The target is a bacterial SnoaL-like domain-containing protein.

Target sequence: MLTRVAAGALQDPAMSASQPNQDESAIRGLVEVLVRAIRTKDADLAMSVFAPEVESFDLGPGLRHGGGKPFHDRWCKLFEAYRGEIDYDVHDWVVWVGSDIAFSHSLNRTGGTSPAGEMMQRWVRWTACYRRVDGRWRIVHEHVSVPADLKSGRAMLDQQPPQGTRAA

Starting nanobody, numbered sequentially along the chain: QVQLQESGGGLVQAGGSLRLSCAASGSTFSILVLGWYRQAPGKQRELVAVIGSKGSLYADSVKGRFTISRDNAKNTVYLQMDSLRPEDTAVYYCNAEPLRERIAEYWGQGTQVTVSS

In silico complex, binder last:
């Protein structure tokens, strides 16, 4: 687990109750809630880690997606794509924490069984941006991507990380 | 507009139990995600437990000792706190997120829990 404070080189006396370890733990807790929500297919719980003003760049049609009911519906559609529980892991998670802004990046794996019974797995790159407002961290922006082959214009949906990535 | 009221706090000896309740009232909003947070003096407010429609999650420090539950007919969330320790001493806050609305989360005013040795 690696944590770096964005302003760490400066003598920055953050609020006395705001420590990098405490903020990193809070942000990791948000990710744990999201992972639990996906594994249990709980769209309401998944929504809770995002700010209402979230902007999501995700796979599939649409350049961007806001919060609210459409975002909730997108979670429901993801969950309907799997029969049974979803395997979901966040690997190589790195977070950079400032006093009220943070960002993380990771490789995330979604695995499970299609409605037709086929085993499915996908690795994506995930970047999340967080704000702390009134003592609470939330995701305000995220970016989910896979590599693209520029010659063919195709998304590379089957890329896998090298052996030895670590779950966060 | 949602109003949250915690109850059930108090003074208890280490090893004891308390049950916190939080009732939601005054709202036309649907309450979908409920949680308990706590803040000890000099520390940041931290998540204790959260419950959605299907899943729940606990902070590592309380797993196995605390249980969150909800009664949707009463719009009430509970926190059963067993095997209490002095480090559980904090003000406990109820949180509700009516997630079909763009903005709001609601907080209660807090209830003090004090665990003595």
């Amino acid at each position: 687990m690696l944590t770096r404070v964005a302003a760490g080189a400066l003598q920055d006396p953050a609020m006395s109750a705001s420590q990098p370890n405490q903020d990193e733990s809070a942000i990791r807790g948000l990710v744990e809630v999201l992972v639990r929500a996906i594994r249990t297919k709980d769209a309401d719980l998944a929504m809770s880690v995002f700010a209402p003003e979230v902007e999501s760049f995700d796979l599939g049609p649409g350049l961007r997606h806001g919060g609210g009911k459409p975002f909730h519906d997108r979670w429901c559609k993801l969950f309907e794509a799997y029969r049974g529980e979803i395997d979901y892991d966040v690997h190589d998670w790195v977070v950079w924490v400032g006093s009220d802004i943070a960002f993380s990046h990771s490789l995330n794996r979604t695995g499970g069984t299609s409605p037709a019974g086929e085993m499915m797995q996908r690795w994506v790159r995930w970047t999340a941006c967080y704000r702390r407002v009134d003592g609470r961290w939330r995701i305000v922006h995220e970016h989910v991507s896979v590599p693209a082959d520029l010659k063919s214009g195709r998304a590379m949906l089957d890329q896998q990380p090298p052996q030895g990535t670590r779950a966060a | 507009q949602v109003q949250l009221q915690e109850s059930g706090g108090g003074l208890v000896q280490a090893g004891g139990s308390l049950r916190l309740s939080c009732a939601a009232s005054g709202s036309t909003f649907s309450i979908l995600v409920l949680g308990w947070y706590r803040q000890a003096p000099g520390k940041q407010r931290e998540l204790v437990a959260v419950i959605g429609s299907k899943g729940s999650l606990y902070a590592d420090s309380v797993k196995g000792r605390f249980t969150i539950s909800r009664d949707n007919a009463k719009n009430t969330v509970y926190l059963q706190m067993d095997s209490l320790r002095p480090e559980d001493t904090a003000v406990y806050y109820c949180n509700a997120e009516p997630l079909r609305e763009r903005i709001a989360e609601y907080w209660g005013q807090g209830t003090q829990v004090t665990v003595s040795s």

All structures and binding outcomes here come from computed models of the complex, not from measurements.

The first design is L32->F + V33->Y + E105->Q. In the binder's CDR1, L32 rests against target D44, and V33 against target D44, L45 and S48. In CDR3, E105 forms salt bridges with target R136 and R138. The prediction is strongly unfavorable, so the starting nanobody remains the running best. The variant has no reliable placement on the target. The rings may crowd the target helix, and glutamine gives up the charge pairing, but these effects can't be separated.

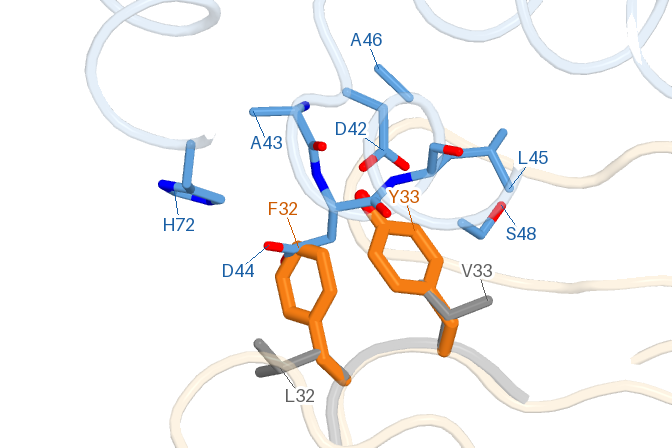
V33->Y + L32->F overlaid on the starting pose near target D44, L45 and S48, with old side chains gray, new ones orange and target residues blue. In every panel, a dashed line is a polar contact in that particular model; the text goes by what most predictions agree on, which may be fewer bonds.

Next is G55->L + L99->K. Binder G55, in CDR2, makes a backbone hydrogen bond to target D42, while L99 in CDR3 leans on target D44 and M47. With this pair, the binder is predicted to hold the target far less firmly, and both mutations are dropped. No dependable pose emerges. Leucine may be too bulky for the turn at 55, and lysine may be a poorer partner for the greasy methionine.

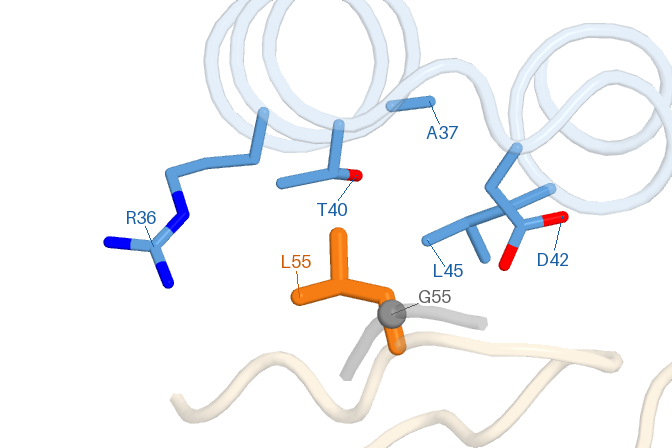
G55->L beside target R36, T40 and D42.

G52->A + S53->F + L99->I touches the same two loops. Binder G52 only grazes target D42 and L45, S53 hydrogen-bonds to target D42 and D44, and L99 lies against target D44 and M47. The computed binding call is a large loss, so nothing is kept. The model can't settle on a complex. A plausible culprit is phenylalanine, which puts a nonpolar ring where a hydroxyl served two aspartates.

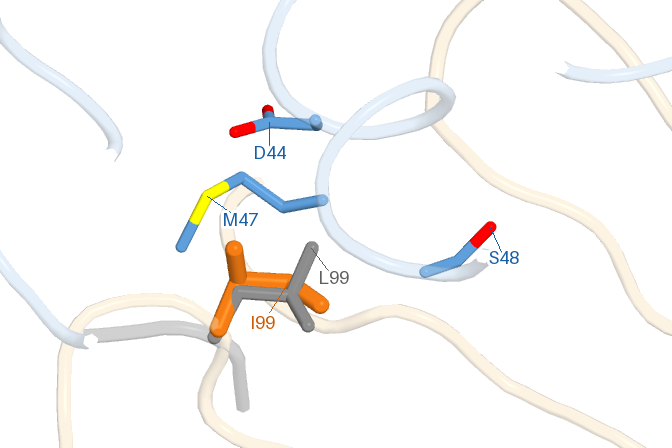
L99->I with target D44, M47 and S48.

In L57->Q + R102->L, the original CDR2 leucine lies across target E32, V33 and R36, and the CDR3 arginine just brushes target P52 and E53. Grafting these onto the running best greatly loosens its predicted grip, and they are discarded. The binding mode becomes uncertain. Glutamine probably covers the target's valine and the aliphatic stems of its neighbors less well than leucine does.

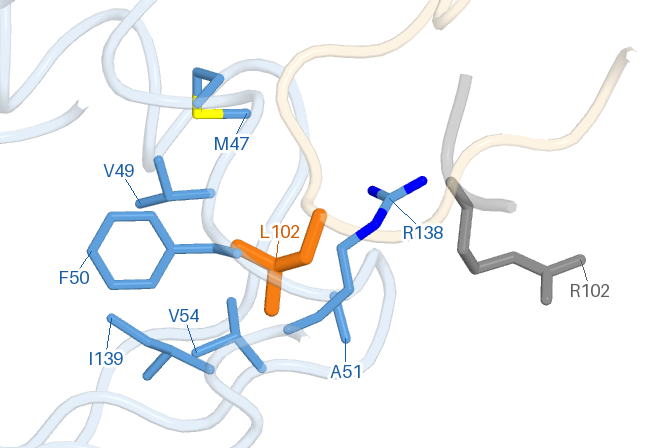
R102->L overlaid on the starting pose, near target F50, A51 and R138.

S53->T + R102->K swaps the binder serine that bonds to target D42 and D44, along with the arginine at the edge of target P52 and E53. The forecast is strongly unfavorable, and the running best stands. Although the hydroxyl and the positive charge both survive, no trustworthy pose does. Threonine's extra methyl might disturb a tight hydrogen-bond geometry, though the lysine could also matter.

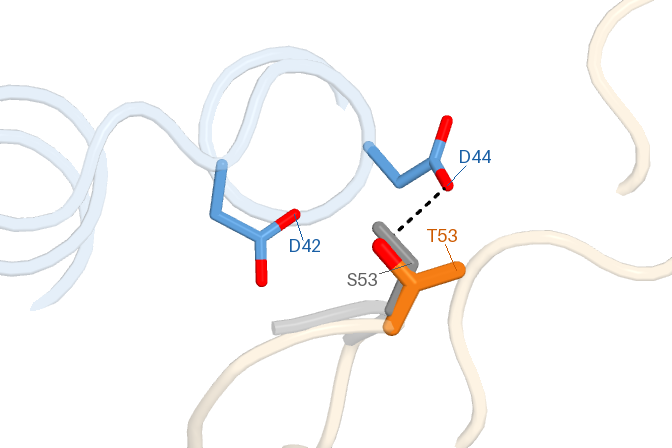
S53->T next to target D42 and D44.

V33->I + G52->L enlarges two binder residues that face target L45. V33 also meets target D44 and S48, and G52 lightly touches target D42. With these, the modelled binder holds the target much less firmly, so neither stays. It finds no convincing position. My inference is that there is little spare room over this helix, especially where a glycine sat.

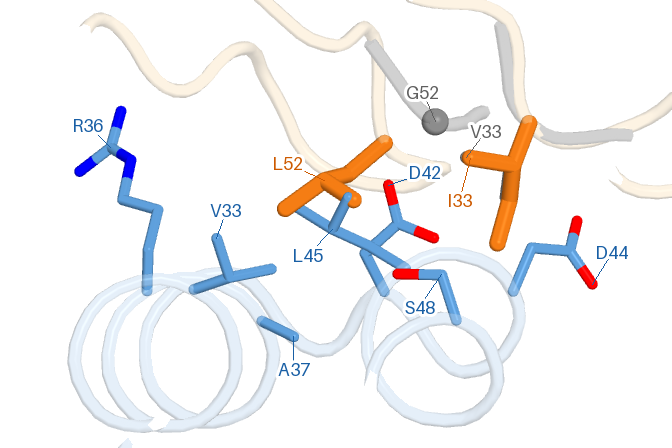
V33->I + G52->L overlaid on the starting pose, around target D42, D44, L45 and S48.

G55->Y + S56->I alters adjacent CDR2 residues whose backbones hydrogen-bond to target D42 and R36, respectively. The predicted call is a heavy loss, and the pair is left behind. The complex is too uncertain to read contacts from. Backbone bonds depend on loop shape, which a large ring and a beta-branched side chain could easily distort.

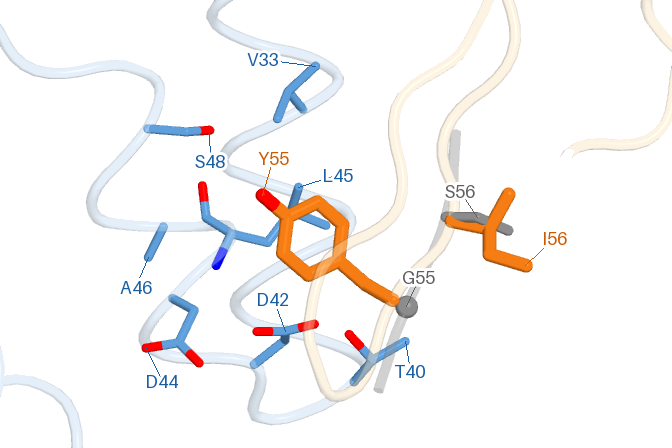
G55->Y + S56->I overlaid on the starting pose, near target T40, D42 and L45.

Now take V50->W + R102->Y. Binder V50 in CDR2 sits against target L45, while R102 skims target P52 and E53. Adding both to the running best is expected to loosen its grip sharply, so they go no further. No credible pose is found. Tryptophan may simply overfill a hydrophobic contact that suits valine.

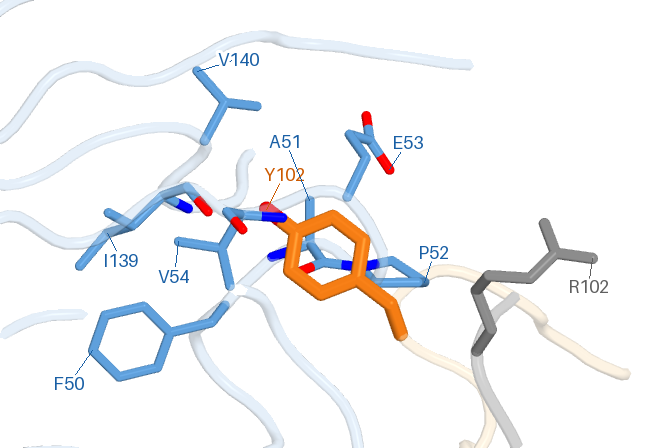
R102->Y overlaid on the starting pose, by target P52, E53 and V54.

In G55->S + E101->R, the binder glycine has its backbone bond to target D42, and the CDR3 glutamate has no lasting contact with the target. The prediction is strongly favorable, and this becomes the running best.

S55 keeps the backbone bond, adds hydrogen bonds to target T40 and D42, and nestles against T40. R101 only brushes target P52, E53 and G67. Elsewhere in the binder, K54 gains a bond to the backbone of target K41 and A104 meets target P52, while L99 loses target M47. A small hydroxyl seems to suit this polar loop in a way leucine and tyrosine may not. Reversing the charge near target E53 could help too, so serine can't take sole credit.

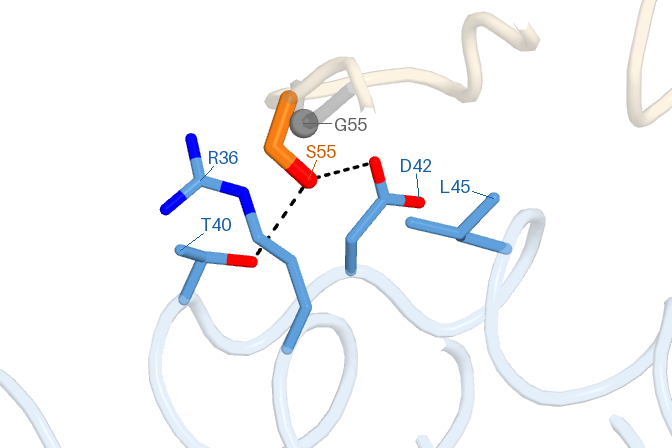
G55->S among target R36, T40, D42 and L45.

L32->N + S53->H is built on that design, where binder L32 contacts target D44, M47 and H72, and S53 bonds to target D42 and sits against D44. With these mutations, the binder is computed to hold on far less firmly, and both are rejected. There is no well-defined complex. Asparagine gives up hydrophobic surface, and histidine, though polar, may be too large for the serine's slot.

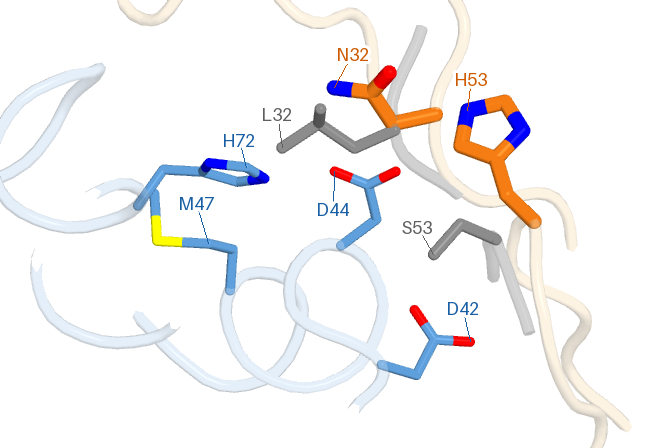
S53->H + L32->N with target D42, D44, M47 and H72.

R102->D + A104->I changes two CDR3 residues at target P52, which the arginine grazes and the alanine rests on. The modelled call is a large loss, leaving the running best as it is. D102 makes no persistent contact, I104 reaches target P52 and R138, and binder R101 settles against target G67. These contacts don't explain such a drop, although a new negative charge in the vicinity of target E53 might contribute.

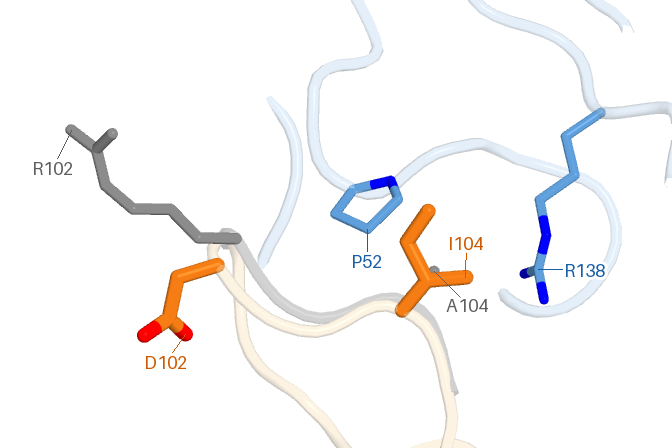
A104->I + R102->D near target P52 and R138.

V50->G + K54->N + E105->T involves three contact sites. Binder V50 covers target L45, K54 bonds to the backbone of target K41 and engages D42, and E105 pairs with target R136 and R138. Putting these into the running best greatly weakens its predicted grip, and none is retained. The model loses any clear binding mode. Stripping away a hydrophobic contact, a positive charge beside an aspartate and the salt bridges is probably too much at once.

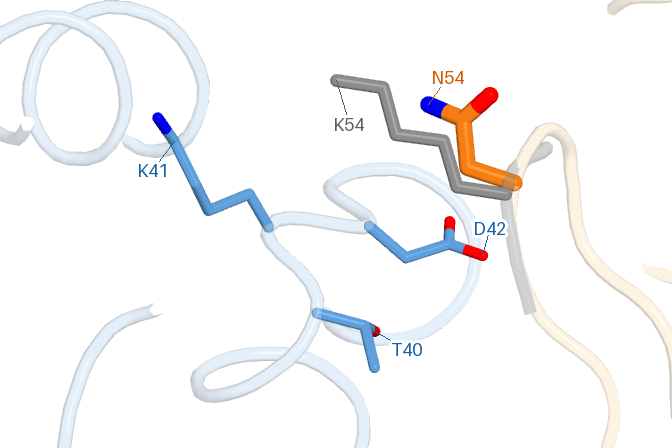
K54->N overlaid on the running best's pose, beside target T40, K41 and D42.

For S56->W + E97->W, the binder serine makes a backbone bond to target R36, and the CDR3 glutamate touches target S48 and forms salt bridges with R136 and R138. The computed result is unfavorable, so the pair is set aside.

W56 preserves the backbone bond, and W97 lies on target M47 and S48 without the salt bridges. In the binder framework, Q44 gains a bond to target D23 and W107 meets target R136, but binder A104 leaves target P52. The new contacts may not repay the lost charge pairing, or one of the indoles may fit awkwardly.

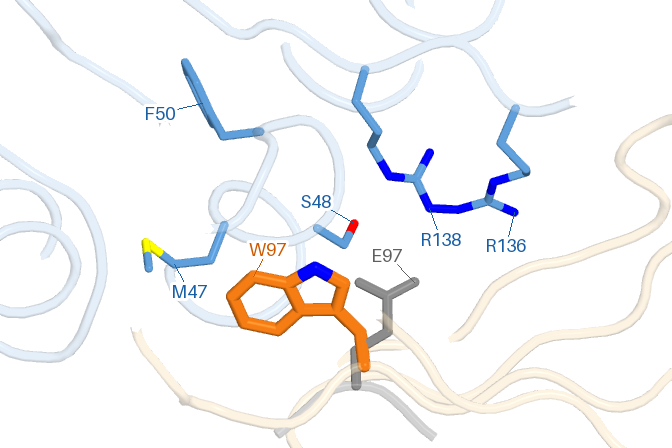
E97->W with target M47, S48, R136 and R138.

N95->Y + R102->Y replaces two CDR3 residues that make only glancing contact, with target R136 and P52, respectively. With both tyrosines, the binder is predicted to hold the target much more weakly, and neither is adopted. No reliable pose results, and the old contacts offer little explanation. Every design that changes R102 has fared badly, but always with another mutation present.

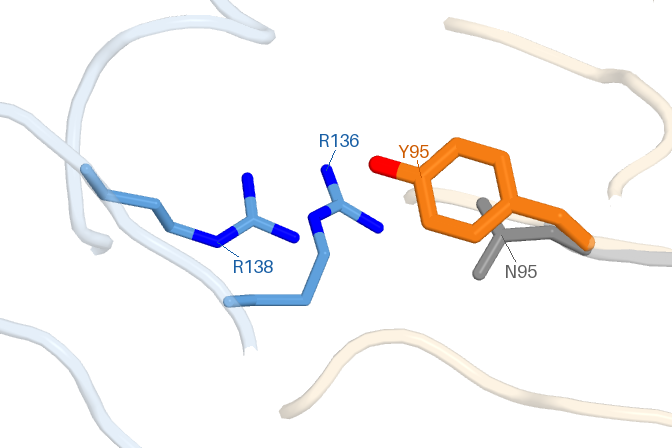
N95->Y overlaid on the running best's pose, near target R136 and R138.

E97->L + I103->V + A104->S stays within CDR3. Binder E97 has its contact with target S48 and its salt bridges to R136 and R138, I103 grazes target P52, and A104 rests on that proline. The predicted call is a gain, and all three enter the running best.

L97 lies against target M47 and S48, while V103 and S104 only brush target P52. So the salt bridges from 97 are dispensable here, perhaps because binder E105 still pairs with both arginines. Leucine may fit the methionine patch more comfortably than tryptophan, although the two came with different companion mutations.

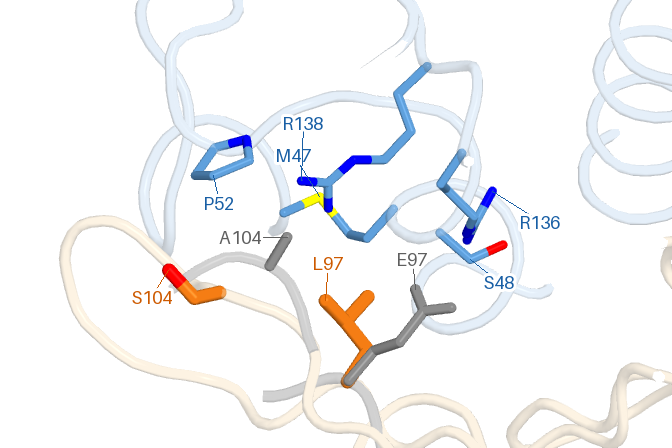
E97->L + A104->S with target M47, S48, P52, R136 and R138.

S53->R + K54->R returns to CDR2, where the serine engages target D42 and D44 and the lysine engages target K41 and D42. Grafting these onto the running best loosens its modelled grip severely, so both are dropped. The binder no longer docks convincingly. Arginine should complement aspartates in charge, which suggests that size and geometry matter more here. That would also fit the designs with phenylalanine, threonine and histidine at 53.

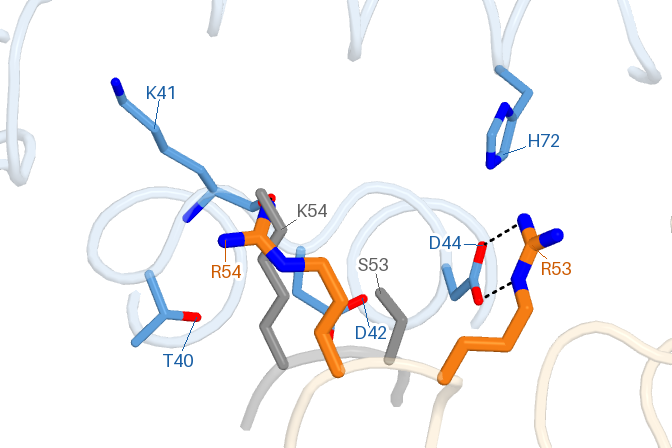
S53->R + K54->R around target K41, D42 and D44.

Y58->D + P98->V changes one CDR2 and one CDR3 residue, neither of which contacts the target consistently. The prediction is favorable, and both are carried forward.

The new side chains make no lasting contact either. However, binder R101 gains a backbone-to-backbone hydrogen bond with target K69, and V103 now rests on target P52. Binder E105 loses its close packing with target R136 but keeps the salt bridges, and framework D60 comes near the like-charged target E32. The benefit is presumably indirect, perhaps because removing proline lets CDR3 settle differently.

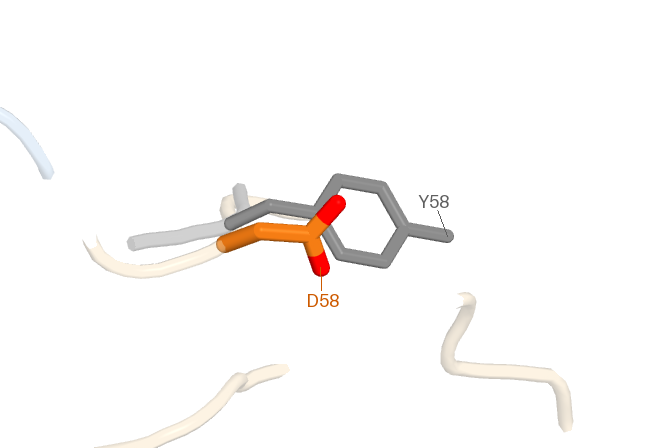
Y58->D, with no target residue close enough to be drawn.

That design is the best overall, combining G55->S + Y58->D + E97->L + P98->V + E101->R + I103->V + A104->S. It has a confidently modelled interface and is predicted to bind far better than the start.

Its sequence: QVQLQESGGGLVQAGGSLRLSCAASGSTFSILVLGWYRQAPGKQRELVAVIGSKSSLDADSVKGRFTISRDNAKNTVYLQMDSLRPEDTAVYYCNALVLRRRVSEYWGQGTQVTVSS

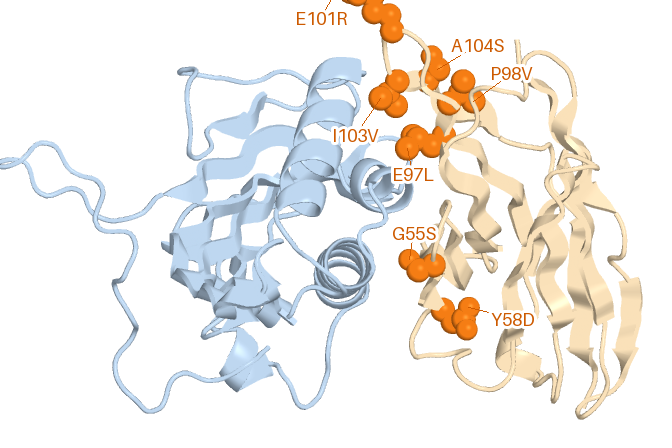
The whole final complex, with the target pale blue, the binder pale orange and side chains that differ from the start as orange spheres.

Bearing in mind that no mutation was tested alone, the predictions favor a compact, polar CDR2 against target T40, K41, D42 and D44. That means serines at binder 53 and 55, lysine at 54, glycine at 52, and a loop shape that preserves the backbone bond from 56 to target R36. Around this, they favor modest aliphatic side chains: binder V33 and V50 over target L45, L57 across target E32, V33 and R36, and L32 and L97 at target M47.

Target R136 and R138 appear to want an acidic partner, supplied by binder E105 and supported by framework Y37 and W107, while framework Q44 bonds to target Q22 and D23. The rest of CDR3 adds L99 against target G68, K69 and H72, the backbone bond from R101 to target K69, and V103 on target P52. The predictions argue against extra bulk at binder 33, 50, 52, 53 and 55, and against trading the leucines at 32, 57 and 99 for polar residues. They also suggest keeping E105 and, less explicably, R102.